# A helical minibinder against a Clupeocephala protein-tyrosine-phosphatase

Target phosphatase sequence: MLQMCPVTDALLISNARSACNDQLVQQEAVTLCINVSKQQPFPSTRVSTFRVPVYDDPNEDLYKYFDRCADAIHAEAGRGGRTVVYCKNGRSRSATICVAFLMKHQGLTLTEAFQVVKSARSVVEPNPGFWAQLERYEQELQVRRSASSSSNISPT

Starting binder sequence: ESPELRYVAASFKNPLALYEQMAEKSKSDEERERIQRLHASLARFKERHLARERERLAREAGGAPSQ

The predicted pose of the binder on its target:
Amino acid sequence: MLQMCPVTDALLISNARSACNDQLVQQEAVTLCINVSKQQPFPSTRVSTFRVPVYDDPNEDLYKYFDRCADAIHAEAGRGGRTVVYCKNGRSRSATICVAFLMKHQGLTLTEAFQVVKSARSVVEPNPGFWAQLERYEQELQVRRSASSSSNISPT
Amino acid sequence: ESPELRYVAASFKNPLALYEQMAEKSKSDEERERIQRLHASLARFKERHLARERERLAREAGGAPSQ
């Protein structure tokens, strides 16, 4: 079944078949596609695109893309746009990126962020390597927040 | 209501319900307010999205120009 699953008002998760359906891209008002795969295509519709070229493999490094993907989703939402994050099956790679965004920009814990993504798309299951990377990211975000409080200077 | 509109509405059901449950179970006012903002934003988007889809389906069924 073709569907894009709403995670927030500005964020959808899906498989590649749904994300590459041009009618669905238009219906869901998608403005940015984050494609978390090596080989899956982009839709033909004119939208902004970004590829995160990784396999669904515990040894792949998604961690180095977390900030850039999370910030791209956040910036697109700030412009009134909507992002679909997808991989082949919409289960592991795309779910991992959505969880990272929710932790960074919505302030959710890893457990809360995963529950949200799972509620939107019941098949999601980051592989164990990606889960470990999300645990590392949660710790890193906590460190950043503590450092910001200690500085008493807010960046603008 | 059309099958297409029911399908679209259903895609929001589980995440909206989860946000409600998370807010009810929150242990601090700050956490609850954060979750309530996520819920409110998604609920508002659902209403706007369904309105756009109704308008699109009405145009296709009637063949009339958009209004």

The site on the target had two sides. One comprised the P6–T8 strand and the nearby charged residues D9, E28 and R82. The other ran from Q106 through a short loop onto the helix carrying E112, Q115, V116, S119 and A120. The binder laid two helices across this surface.

All structures here, and every gain, loss or lack of change in binding, were computed rather than measured. Each mutant was built from and compared with the working design, meaning the best one up to that point. Substitutions always refer to the binder.

## The central strand and its neighboring helix

The first mutant was Y19F, in binder helix 1. Y19 hydrogen-bonded to the backbone of target V7 and rested against target V116. Engineered into the starting design, Y19F was predicted to loosen binding greatly. The mutant could not be placed reliably on the target. Phenylalanine keeps the ring and lacks only the hydroxyl, so the backbone hydrogen bond was probably an important anchor.

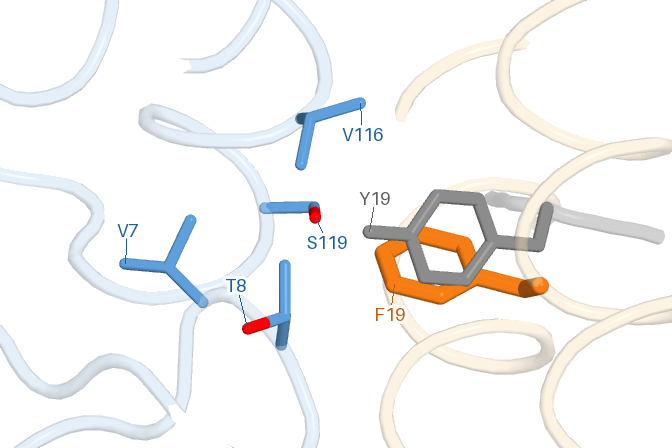
Y19F with target V7, T8, V116 and S119; the old side chain is gray, the new one orange and the target residues blue. Each close-up shows one of several predicted models, with close polar atoms joined by dashes; the description keeps to bonds found in a majority of the models.

L18I/L42V changed a leucine in each helix: L18 lay against target Q115, V116 and S119, and L42 against target T8. In the prediction, this mutant performed far worse than the working design, with no dependable binding mode. Both new side chains branch at the β-carbon, which may have disturbed packing or helix stability, but the pair did not reveal either one's share.

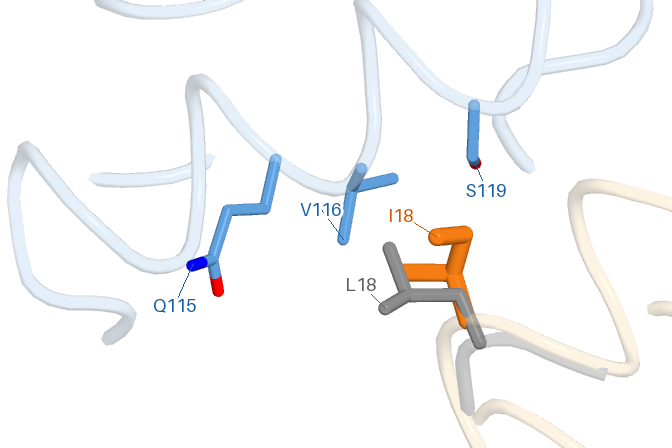
L18I, laid onto the earlier design's pose, with target Q115, V116 and S119.

N14H replaced a helix 1 asparagine that touched target S119. Its computed effect was to reduce binding. The new contacts were uncertain, though the bulkier ring may have fitted less well against the target helix.

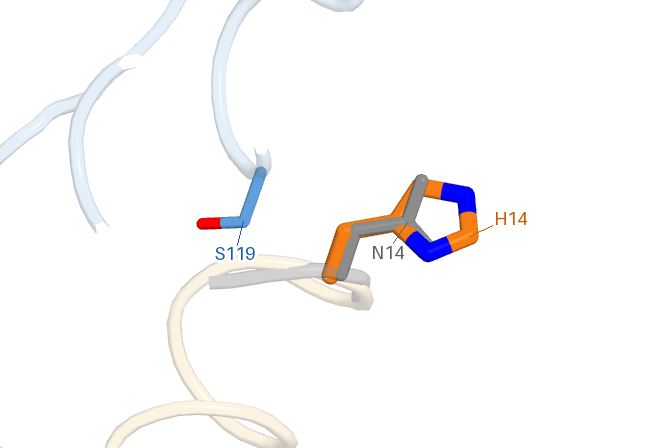
N14H beside target S119.

## Helix 2 and the charged edges

R34Y/F45V altered two helix 2 residues. R34 hydrogen-bonded to the backbone of target Q106 and touched G107, while F45 lay against target D9 and R82. Introduced together, the substitutions loosened predicted binding sharply, and no credible complex emerged. Losing the arginine's hydrogen bond, the ring's broad surface or both could have been responsible.

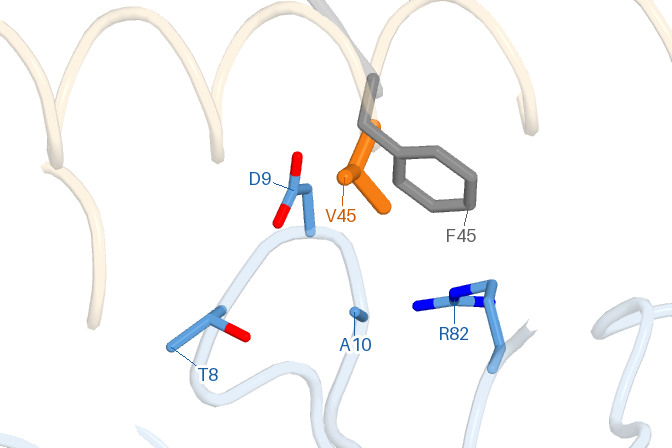
F45V, overlaid on the earlier design's pose, with target T8, D9, A10 and R82.

In L42Y/H49R, the outgoing leucine touched target T8 and the histidine hydrogen-bonded to target E28. This mutant was predicted to perform better, and it became the working design. Y42 hydrogen-bonded to the backbone of target P6 and covered P6 through T8, while R49 formed a salt bridge with target E28. Binder L38 also reached target T8, and binder S41 gained a hydrogen bond to target D9. Either the charge pair or the fuller coverage of the strand could have supplied the gain.

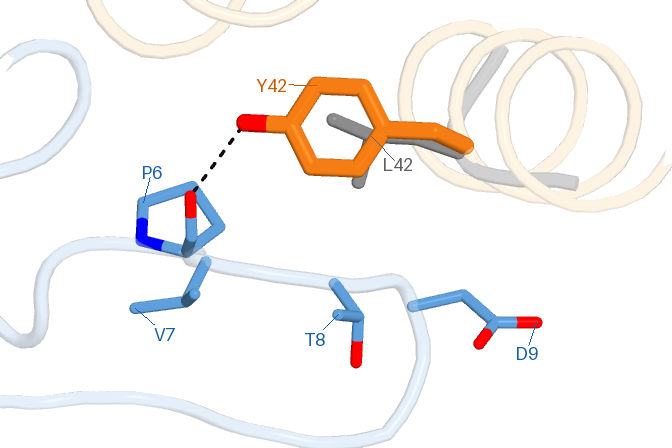
L42Y with target P6, V7, T8 and D9.

E31K reversed the charge of a helix 2 glutamate that sat close to target E112. What it did to modelled binding was improve it, and K31 was carried forward. The lysine formed a salt bridge with E112, so a repulsion had probably become an attraction. Binder I35 also met target L108, while binder S11 and L18 lost touch with target P6 and V116, respectively.

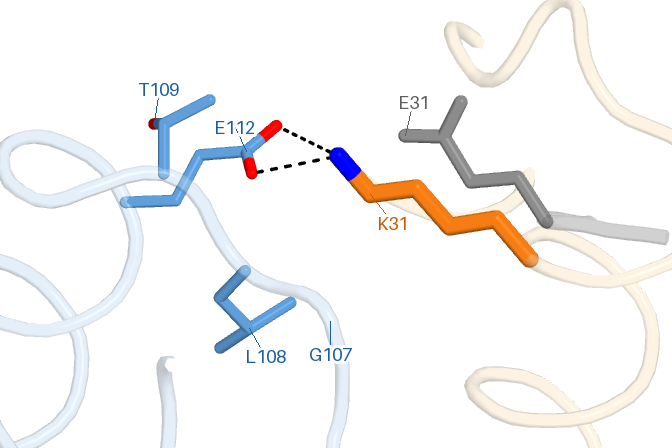
E31K with target G107, L108, T109 and E112.

F45E replaced a ring that by now contacted target P6, D9, L12 and R82. Built into the working design, it was predicted to weaken binding severely. E45 paired with target R82, and binder R44 with target D9, but E45 also lost target L12 and came near the like charge of target E28. In helix 1, Y7 lost its hydrogen bond to target Q3, and N14 and P15 came away from target S119 and A120, respectively. In this setting, those costs apparently outweighed the salt bridges.

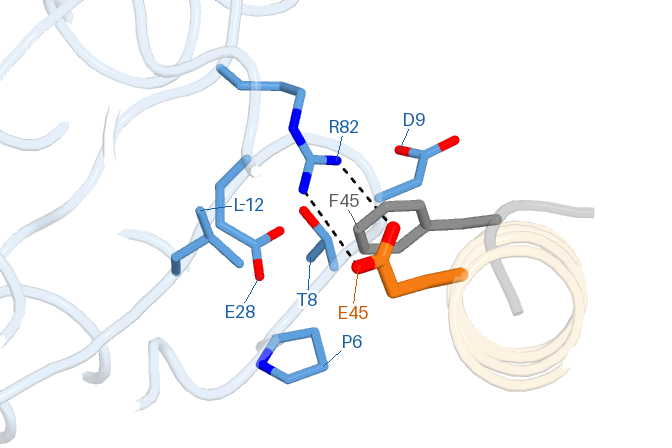
F45E with target P6, T8, D9, L12, E28 and R82.

Y42L/F45E combined that glutamate with removal of the tyrosine bonded to the backbone of target P6. The computed performance was far below the working design's, and the binder's position was unresolved. Giving up both aromatic rings may have left this version with too little packing on the strand.

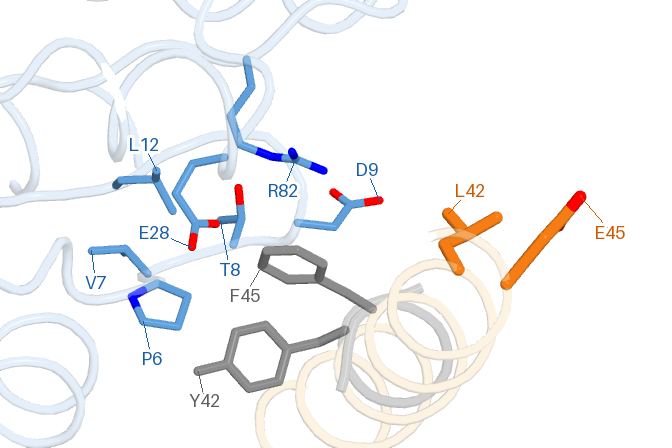
Y42L/F45E, laid onto the earlier design's pose, with target P6–D9, L12, E28 and R82.

## Packing along both helices

L18I was next made alone, at a leucine that now touched only target Q115. Its effect on predicted binding was essentially nil, and it was not kept. I18 contacted target Q115 and V116. This tolerance suggested that L42V had been the main liability in L18I/L42V, although the backgrounds differed.

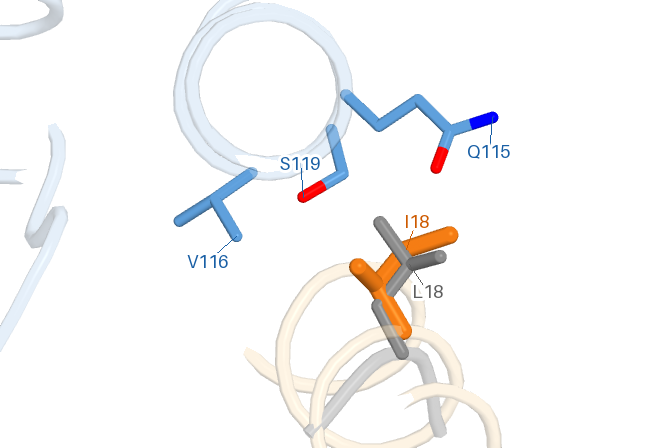
L18I with target Q115, V116 and S119.

N14R/L38A changed the asparagine beside target S119 and a helix 2 leucine that bridged target T8 and Q106. Together they loosened modelled binding greatly, leaving no trustworthy arrangement to inspect. Alanine may have opened a gap, or arginine may have crowded the target helix.

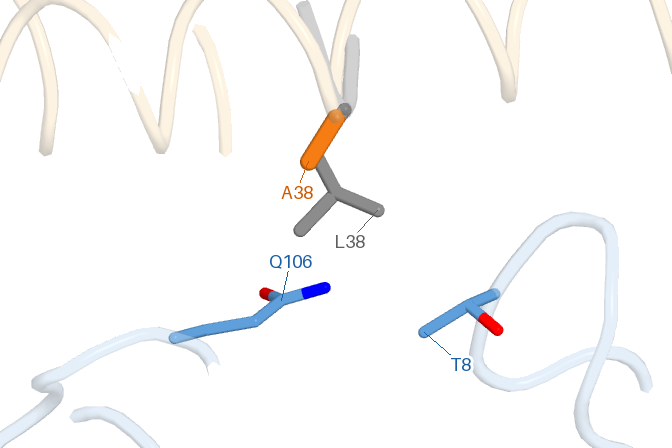
L38A with target T8 and Q106.

P15R/L18I/S41T/F45T involved both helices. P15 touched target S119 and A120, L18 touched target Q115, S41 hydrogen-bonded to target D9, and F45 covered the patch around target R82. The mutant was predicted to perform far worse and found no settled position. Replacing the compact proline or shrinking residue 45 could have hurt, but no single cause was isolated.

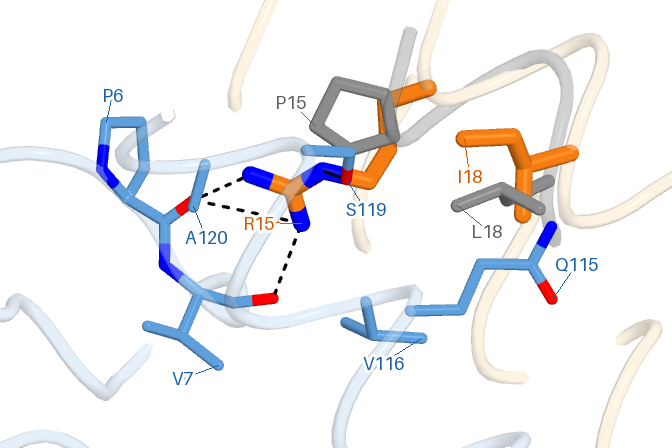
P15R and L18I with target P6, V7, Q115, V116, S119 and A120.

I35V/S41D shortened the isoleucine against target L108 and replaced the serine bonded to target D9. The result was a large reduction in computed binding. Without a reliable structure, repulsion between the new aspartate and D9 was only a plausible explanation, as was lost packing at position 35.

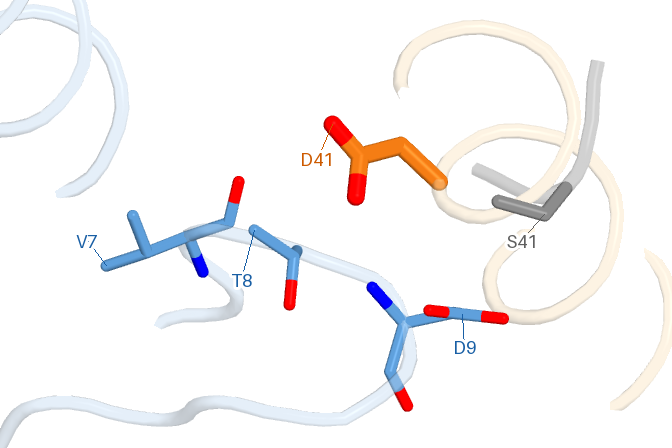
S41D, overlaid on the earlier design's pose, with target V7, T8 and D9.

L18I/M22L/Y42L/F45E revisited the residues facing target Q115, the strand and R82, and added a change at M22, which lay against target L108, E112 and V116. Engineered into the working design, the set tightened predicted binding, and all four substitutions were kept. I18 spanned target Q115, V116 and S119, L22 touched target E112, and L42 touched target T8. E45 lay against target D9 and formed a salt bridge with R82. Binder R52 lost its bonds to target Q27 and E28 and approached the like charge of R82.

Since Y42L/F45E had fared so poorly on the same background, the helix 1 pair evidently changed its effect. The binder may have seated differently, though the contacts did not explain the reversal.

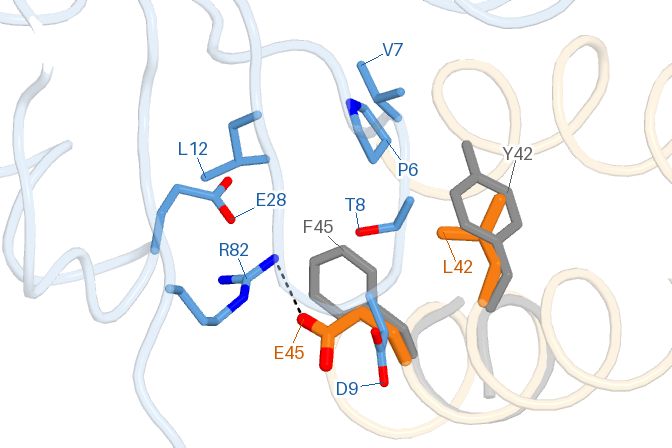
Y42L and F45E with target P6–D9, L12, E28 and R82.

## The rim and the helix 1 face

In A9E/S11Y/Q36E/L42F, binder S11 had touched target P6 and L42 target T8, while A9 and Q36 had no lasting contacts. This mutant performed far worse in the prediction. Y11 hydrogen-bonded to target E28, F42 spread over target P6 through D9, and neither new glutamate engaged the target. However, binder E45 lost its salt bridge to target R82, binder R49 drew near that same arginine, and binder Y7 lost its bond to target Q3. The larger rings may have displaced the charge pairing, though the added negative charge could also have mattered.

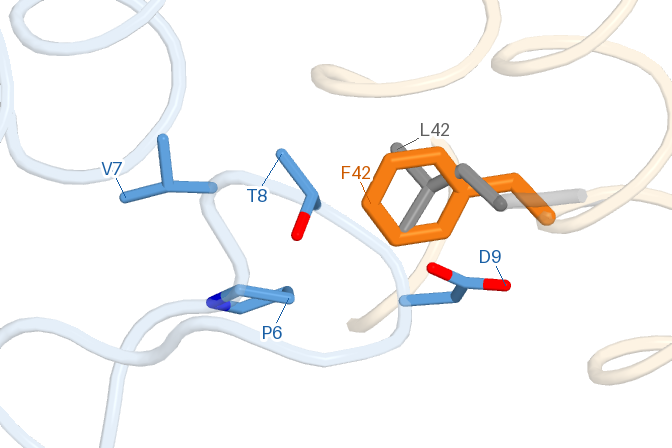
L42F with target P6, V7, T8 and D9.

Y7R/A40D replaced a tyrosine that touched target M1 and hydrogen-bonded to Q3, along with a helix 2 alanine that had no regular partner. The pair improved modelled binding and joined the working design. R7 only grazed target M1, and D40 made no persistent contact. Farther away, binder R52 regained its hydrogen bond to the backbone of target Q27, and binder R56 settled against Q27. The benefit may have been indirect, as the new side chains' own contacts did not account for it.

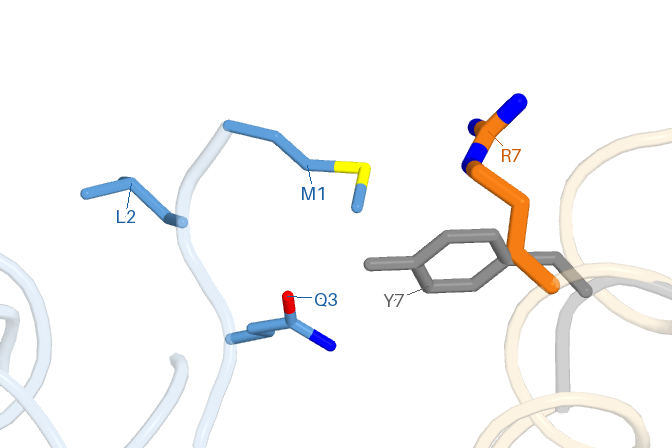
Y7R with target M1, L2 and Q3.

I18M exchanged the isoleucine lying across target Q115, V116 and S119. Placed in the working design, it was predicted to loosen binding greatly, and no convincing complex remained. The longer, more flexible methionine probably suited this surface less well than leucine or isoleucine.

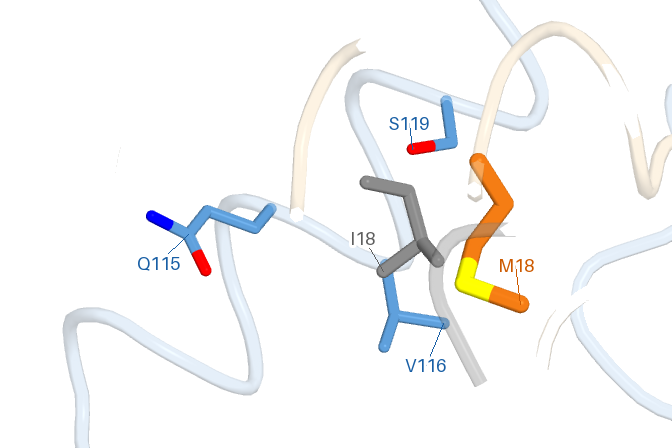
I18M with target Q115, V116 and S119.

## The interface as a whole

The best design was the Y7R/A40D mutant. It differed from the start by Y7R/L18I/M22L/E31K/A40D/F45E/H49R and was predicted to bind far better, with a confidently modelled interface.

Final binder sequence: ESPELRRVAASFKNPLAIYEQLAEKSKSDEKRERIQRLHDSLAREKERRLARERERLAREAGGAPSQ

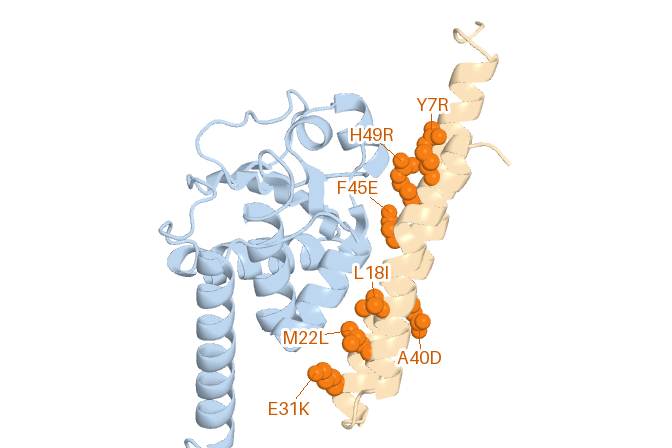
The final complex, with the target pale blue, the binder pale orange and side chains that differ from the start as orange spheres.

The predictions favored a binder with tyrosine at 19, bonded to the backbone of target V7, and closely fitting side chains around it. Against the target helix, these were N14, P15, leucine or isoleucine at 18, and L22. On helix 2, R34, I35 and L38 covered target Q106 and L108, a small neutral S41 faced target D9, and leucine or tyrosine at 42 met the strand, depending on the other residues. Most of these positions were varied only in combination.

At the edges, the predictions favored complementary charges: lysine at 31 for target E112 and, less directly shown, arginine at 49 for target E28. Glutamate at 45, facing target R82, was favored over phenylalanine only alongside I18, L22 and L42. Changes to avoid were removing the Y19 hydroxyl and placing histidine at 14 or methionine at 18. Less certainly, the models also disfavored an acid at 41 and small side chains at 38, 42 or 45.